# A nanobody against Hsp20 from Hippea

The nanobody covered a patch of the small heat shock protein Hsp20 where a polar loop ran into a β-strand, with hydrophobic side chains and neighboring strands alongside.

Target: MSQAIREIVRLLLIEKGPLWEPPCDIFEHKGVFTIELEITDLDTNKLSININDGKKITITGVKHKTIFKSSNYLRAERFFGSFKKQLDLPCSVRLKNIDYSDGILKITLIKE

Starting nanobody: EVQLVESGGGLVQAGGSLRLSCVASGIDVEYASLAWYRQPPGNERDWVATIGIWNIDYADSVKGRFTVSRDNAKNTLYLQMNSLEPEDTATYYCWDRFDDIWGQGTLVTVSS

Computed backbone of the complex, before any changes:
């Protein structure tokens, strides 16, 4: 328990350390692909989406969390800070829309 | 491979205007979180502005005088600098936050 808490606190202080990955659903309907990432408190100025070779999608960003420095944390499981999700789609796509509401980042892509 | 190349710097009189360019490759400026920083002679780099997918934020010292924009067809980020003051003298850099890539910089000198 104390080792796991110490490790989580150490990762919280690393700006370029290990990136966490948001939970993700991907689904398709008639050539339209939808990616949904579960991310609360997304920093809307610190989000990047890149498509390489038409089908390799990289999503990077930052999730905020208030840290209470004077508190004794008994459990610290919530992810925050820099995240990265890399996805390969089965075909070439182009980005159509990006929306964020209710803690869900929704990316809509269209088959080329 | 991500590359950023700044240009458009030069010597300008106080009260004048200048537009800087940052040509990107390896990323899509439309969907990236990018920033302008500047380094005055003998000082640390200072944040100037950030452009994200939905928002643009400016440092207080440049609000109302500087405008960030992008030309997605040319994959280029711009910094329009108006009402320049000698204190704006610096080397200006564009920065790709998530790849941690800096351009080489372009020097702006504002004479009194």
């Amino acid at each position: 328990m104390s080792q796991a808490i110490r490790e989580i606190v150490r990762l919280l202080l690393i700006e370029k350390g290990p990136l966490w990955e948001p939970p993700c659903d991907i689904f398709e309907h008639k050539g339209v692909f939808t990616i949904e990432l579960e991310i609360t408190d997304l920093d809307t100025n610190k989000l990047s989406i890149n498509i390489n070779d038409g089908k390799k999608i990289t999503i990077t960003g930052v999730k905020h969390k208030t840290i209470f420095k004077s508190s004794n944390y008994l459990r610290a499981e919530r992810f925050f800070g820099s995240f990265k999700k890399q996805l390969d789609l089965p075909c070439s796509v182009r980005l159509k829309n990006i929306d964020y509401s209710d803690g869900i980042l929704k990316i809509t892509l269209i088959k080329e | 491979e991500v590359q950023l190349v700044e240009s458009g710097g030069g010597l300008v009189q106080a009260g004048g205007s200048l537009r800087l360019s940052c040509v990107a490759s390896g990323i899509d400026v439309e969907y990236a979180s990018l920033a302008w920083y500047r380094q005055p002679p003998g000082n640390e780099r200072d944040w100037v502005a950030t452009i994200g997918i939905w928002n643009i934020d400016y440092a207080d010292s440049v609000k109302g005088r500087f405008t960030v924009s992008r030309d997605n067809a040319k994959n280029t980020l711009y910094l329009q600098m108006n009402s320049l003051e000698p204190e704006d003298t610096a080397t200006y850099y564009c920065w790709d936050r998530f790849d941690d890539i800096w351009g080489q910089g372009t020097l702006v000198t504002v004479s009194s």

Numbering is sequential along each chain, and every substitution is in the binder. All structures and outcomes were computed predictions rather than measurements. Each trial was compared with the working design, the best so far, which stayed unchanged unless noted.

## Trial 1

T50→V replaced a CDR2 threonine that only grazed target N45. The binder's predicted hold loosened greatly, and no reliable pose emerged. So faint a contact hardly explained this; the hydroxyl may have supported the binder's own structure.

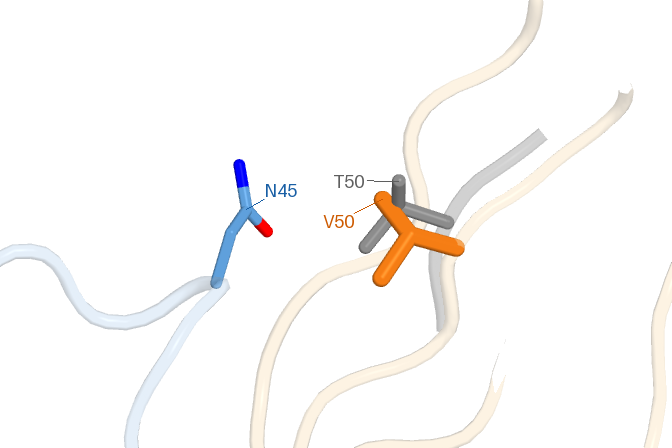
T50→V near target N45, with the old side chain gray, the new one orange and the target blue. Each close-up shows one of several predicted models, with close polar atoms joined by dashes; only those that persist from model to model count as bonds in the text.

## Trial 2

W54→F/D57→N/F98→Y changed three contacts. W54 had rested on target T44, L47 and I98, D57 had hydrogen-bonded to target N45, and F98 had covered target K46–S48 and T60–V62. Predicted affinity was far lower, with no dependable pose. The smaller ring at 54 was a plausible cause, though not isolated.

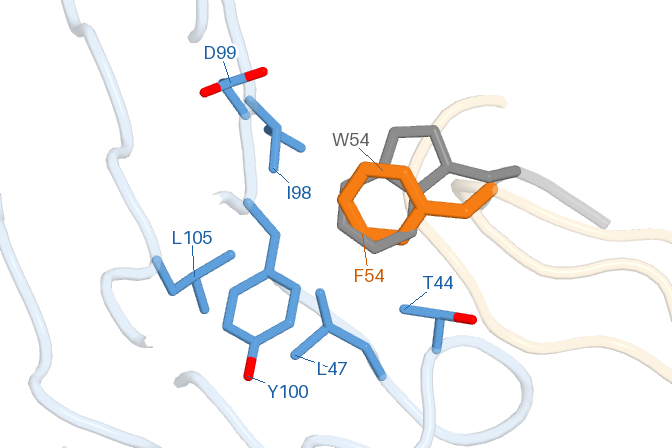
W54→F with target T44, L47, I98, D99, Y100 and L105.

## Trial 3

A32→Q enlarged a CDR1 residue that brushed target L47 and S48. The prediction was a worse binder, which could not be placed confidently. Perhaps a polar amide lacked partners there.

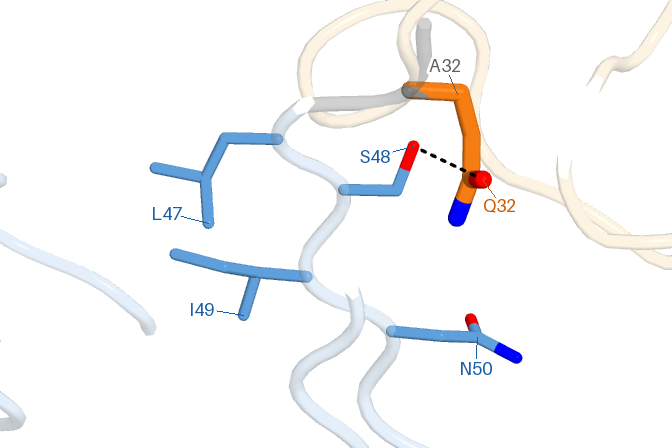
A32→Q beside target L47–N50.

## Trial 4

A32→L/S33→T/F98→Y altered CDR1 and the CDR3 ring. A32 had grazed target L47 and S48, and F98 had spanned target K46–S48 and T60–V62. S33 had touched target K46 and hydrogen-bonded to the target's N45 backbone and S48. My reading of the prediction was stronger binding, and this became the working design.

T33 bonded to the backbone of target L47 instead of N45, L32 made only light contacts, and Y98 lay on target S48, N50, T58 and T60. Binder I27 gained target N50 and binder W54 gained target L105, while binder N55 stopped packing against target N45. The binder had apparently reseated, with no single substitution clearly responsible.

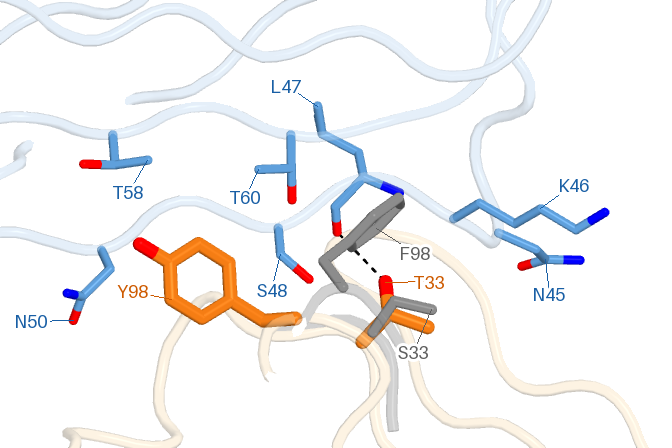
F98→Y and S33→T with target N45–S48, N50, T58 and T60.

## Trial 5

I53→T changed a CDR2 residue nestled against target L47, I49 and I98. Under this substitution, predicted binding was far worse and the pose uncertain. Threonine probably filled that hydrophobic patch poorly while burying a hydroxyl.

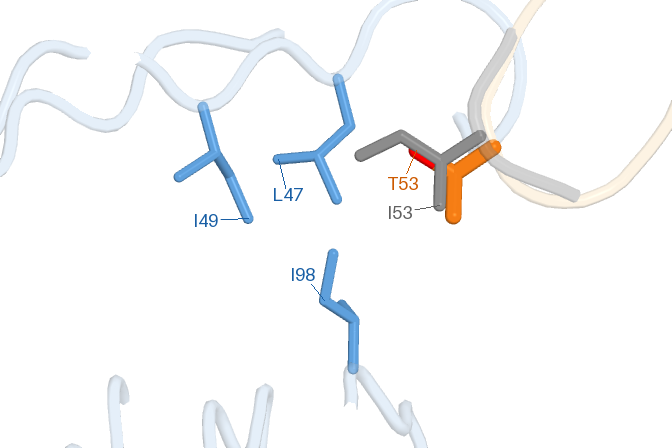
I53→T overlaid on the earlier pose, with target L47, I49 and I98.

## Trial 6

In T50→A/I53→L/Y98→D, T50 had skimmed target N45, I53 had occupied the hydrophobic patch, and Y98 had covered target S48, N50, T58 and T60. The modelled grip weakened sharply, leaving no convincing pose. Trading a broad ring for a short acid seemed costly, but the effects could not be separated.

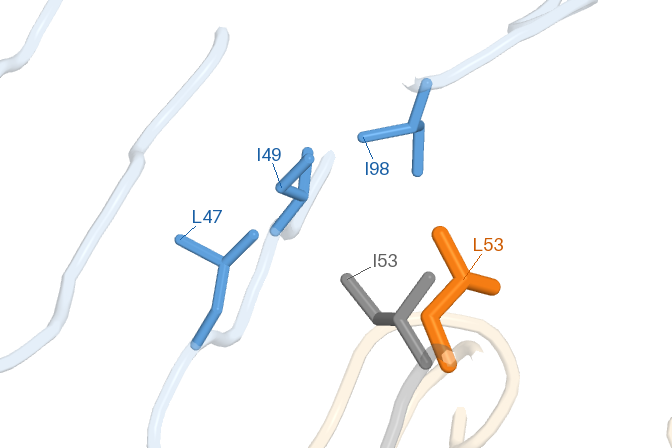
I53→L overlaid on the earlier pose, with target L47, I49 and I98.

## Trial 7

D57→N/D99→S removed two negative charges. D57 had hydrogen-bonded to target N45, while binder D99 had no lasting contact. The variant's computed affinity was higher, and it became the working design.

N57 kept the bond and S99 still made no steady contact. New hydrogen bonds joined binder N55 to target N45 and binder Y98 to target N50. Neutral residues may have eased burial near the interface, though neither substitution was tested alone.

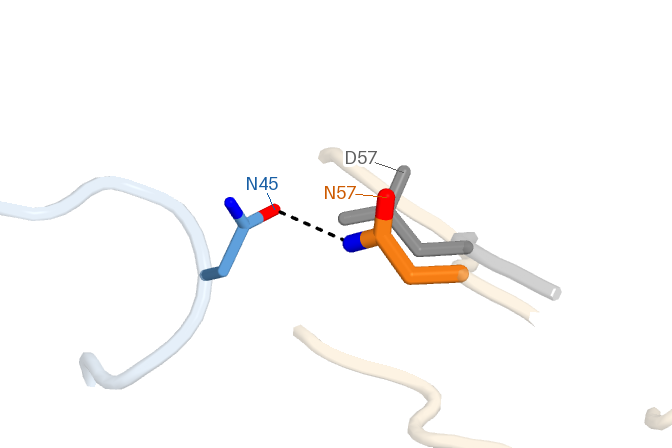
D57→N beside target N45.

## Trial 8

I27→V/Y31→F trimmed two CDR1 residues. I27 had leaned on target N50; Y31 had packed against target I49, L95 and I98 and shared a backbone hydrogen bond with that I49. The model suggested a worse binder. F31 kept those contacts, but V27 scarcely reached target N50 and binder Y98 lost target S48. Thinner packing was a possible cause, as was the missing hydroxyl.

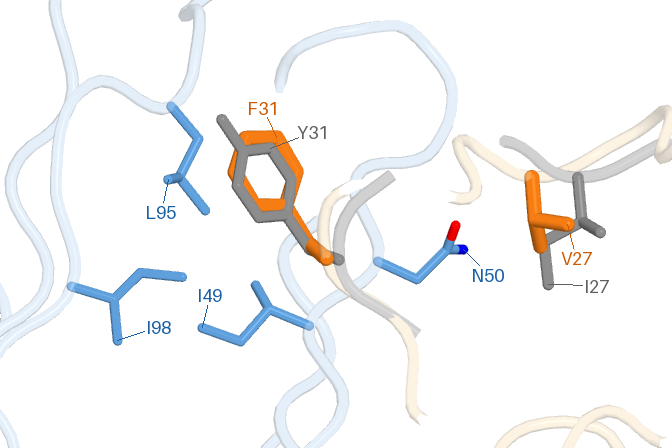
Y31→F and I27→V with target I49, N50, L95 and I98.

## Trial 9

Y31→I/I53→W changed two residues that both touched target I49 and I98. I took the prediction to mean much weaker binding, and no credible pose remained. Tryptophan may have crowded the patch, or isoleucine failed to replace the ring.

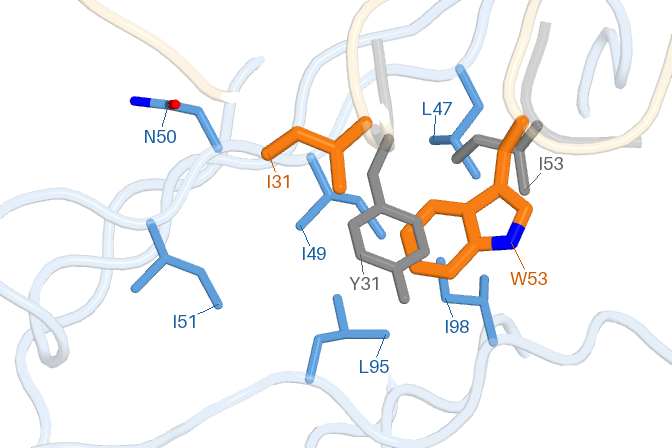
Y31→I and I53→W overlaid on the earlier pose, with target L47, I49–I51, L95 and I98.

## Trial 10

L32→I reshaped a residue in light contact with target L47–I49. Modelled binding was far worse, without a trustworthy pose. Those contacts explained little; branching next to the backbone may have distorted CDR1.

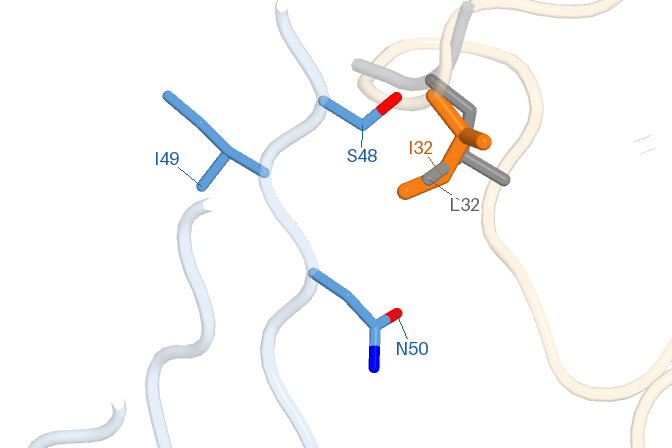
L32→I overlaid on the earlier pose, with target S48–N50.

## Trial 11

I53→S shortened the side chain facing target L47, I49 and I98. The predicted hold slackened drastically and the placement became unreliable. As with threonine, a small polar residue presumably left the patch unfilled.

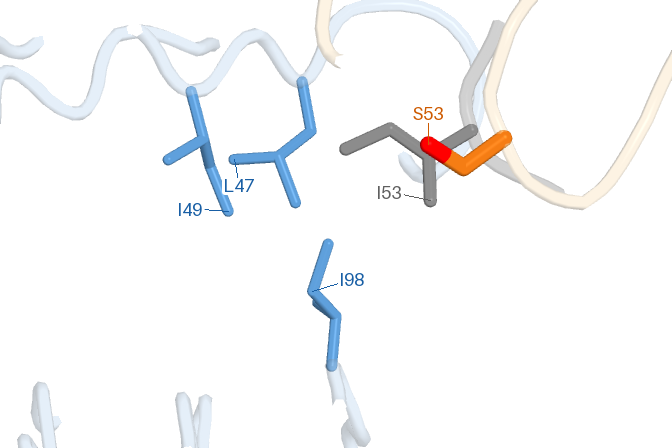
I53→S overlaid on the earlier pose, with target L47, I49 and I98.

## Trial 12

I27→V/R97→H changed the residue on target N50 and a CDR3 arginine that lay against target K46 despite their shared positive charge. Affinity appeared far lower in the model. V27 still packed on target N50, but H97 only brushed target K46 and V62, and binder Y98 lost target S48. Arginine's packing may have outweighed the repulsion, although valine could also have contributed.

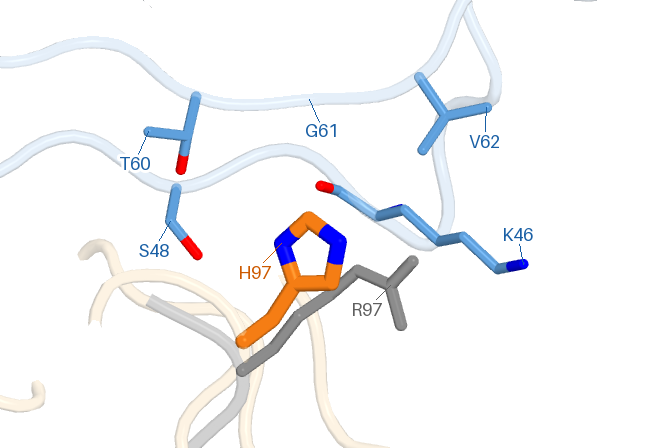
R97→H with target K46, S48 and T60–V62.

## Trial 13

N57→T replaced an amide hydrogen-bonded to target N45. The change was predicted to be roughly neutral, and N57 stayed. T57 hardly touched target N45, and binder N55 lost its bond to it too, suggesting that these exposed bonds contributed little.

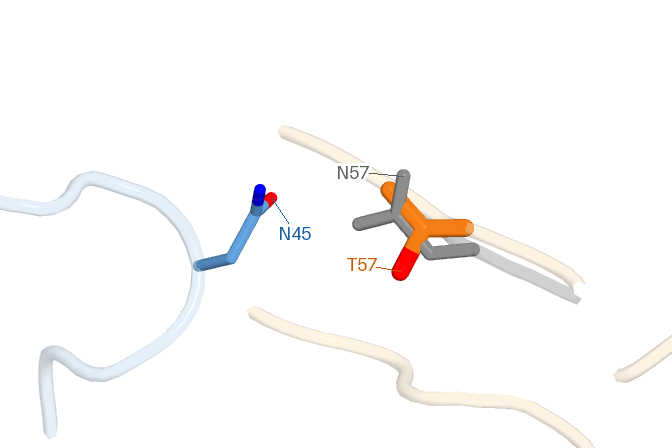
N57→T beside target N45.

## Trial 14

In T33→S/Y98→D, T33 had touched target K46 and hydrogen-bonded to target L47 and S48. Y98 had covered target S48, N50, T58 and T60, also bonding to that N50. My reading was a large predicted loss of binding, with no settled pose. Serine had worked in the starting pose, so suspicion fell on aspartate, shared with trial 6.

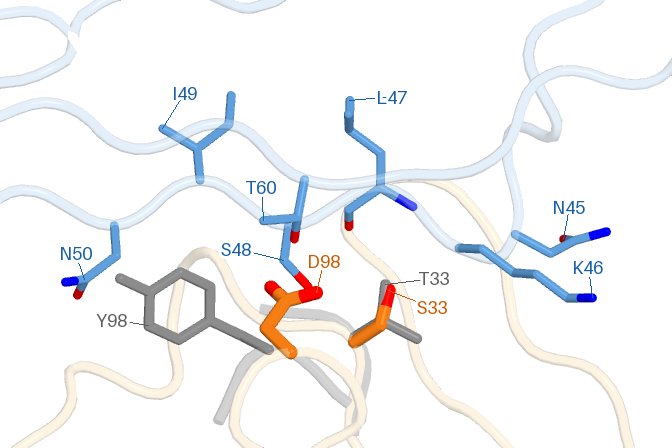
Y98→D and T33→S overlaid on the earlier pose, with target N45–N50 and T60.

## Trial 15

W54→Y changed a ring that by now touched target L42, T44, L47, I98, D99, Y100 and L105. Under this substitution, computed binding was far worse and the pose doubtful. Together with trial 2, this suggested that a single ring could not span the pocket.

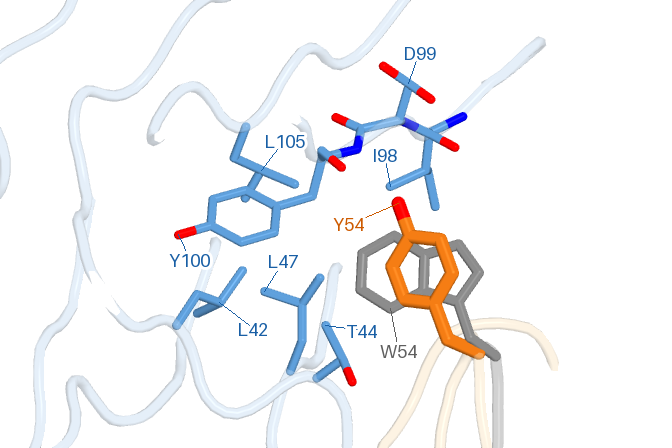
W54→Y with target L42, T44, L47, I98, D99, Y100 and L105.

## Trial 16

Y31→L/N55→R replaced the ring on target I49, L95 and I98 and an amide hydrogen-bonded to target T44 and N45. The predicted hold loosened severely, with no reliable placement. Losing the ring could have been responsible, as could forcing a long cation against the loop.

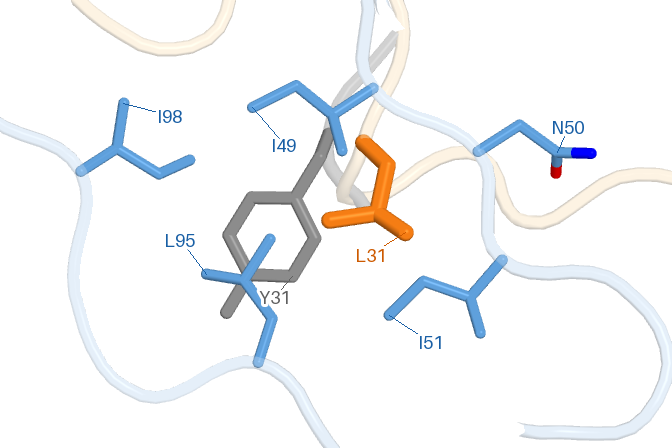
Y31→L overlaid on the earlier pose, with target I49–I51, L95 and I98.

## Trial 17

Y98→F restored the original ring where tyrosine had covered target S48, N50, T58 and T60 and hydrogen-bonded to that N50. Predicted affinity was higher, and this became the working design. F98 kept the packing without the bond, so the hydroxyl probably cost more to desolvate than it repaid. In hindsight, trial 4's gain more likely came from CDR1.

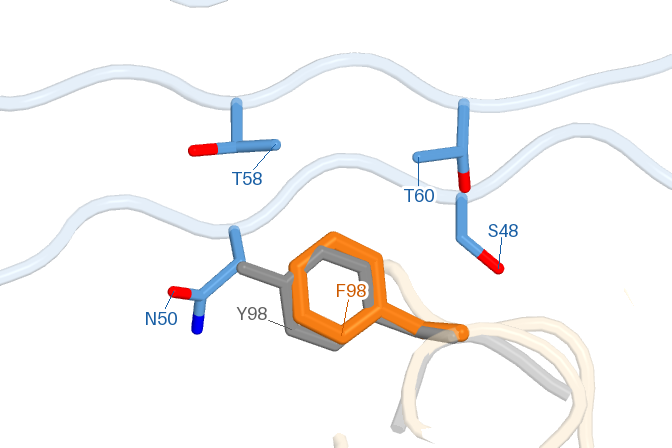
Y98→F with target S48, N50, T58 and T60.

## Trial 18

In D28→E/I53→L/R97→G, D28 had grazed target N50, I53 had filled the hydrophobic patch, and R97 had lain against target K46. The result was probably a worse binder, by prediction. L53 kept isoleucine's partners, but E28 and G97 made no steady contact, and binder Y31 lost target I98. Lost packing again seemed to outweigh relief of repulsion, though no substitution was isolated.

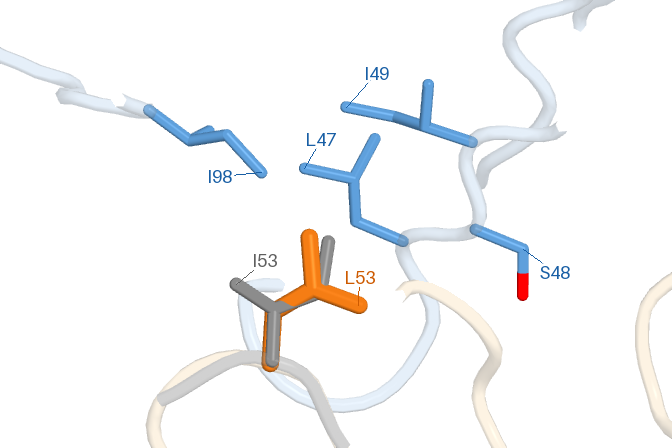
I53→L with target L47–I49 and I98.

## What the target wanted

The best design came from trial 17 and carried A32→L/S33→T/D57→N/D99→S. Its interface was modelled confidently, and its predicted binding far exceeded that of the start.

Final nanobody: EVQLVESGGGLVQAGGSLRLSCVASGIDVEYLTLAWYRQPPGNERDWVATIGIWNINYADSVKGRFTVSRDNAKNTLYLQMNSLEPEDTATYYCWDRFSDIWGQGTLVTVSS

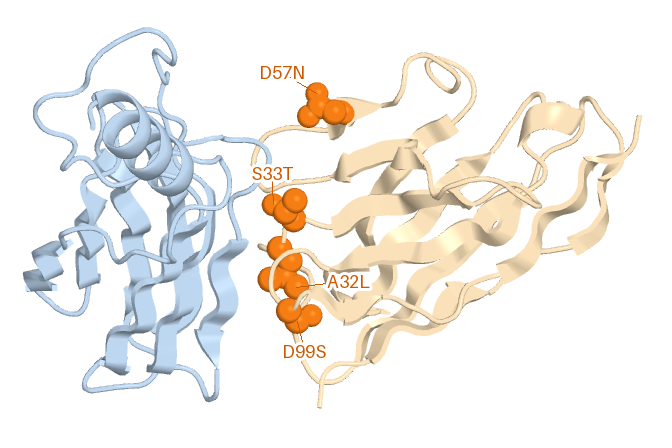
The final complex, target pale blue and binder pale orange, with side chains changed from the start as orange spheres.

The predictions favored hydrophobic coverage of target L47, I49, L95 and I98 by binder Y31, I53 and W54. Position 53 wanted a medium aliphatic side chain, and 54 the full tryptophan, whose pocket extended to target L42, Y100 and L105. Binder Y31 and T33 supplied hydrogen bonds along target L47–I49, while phenylalanine at binder 98 best covered target S48, N50, T58 and T60.

Less certainly, the predictions favored keeping binder I27, N55 and R97, and neutral polar residues at binder 57 and 99. They argued against small polar residues at 53, smaller rings at 54 and, tentatively, aspartate at 98 or aliphatics at 31. Binder T50 and L32 barely reached the target, yet even conservative substitutions there were predicted to be very costly.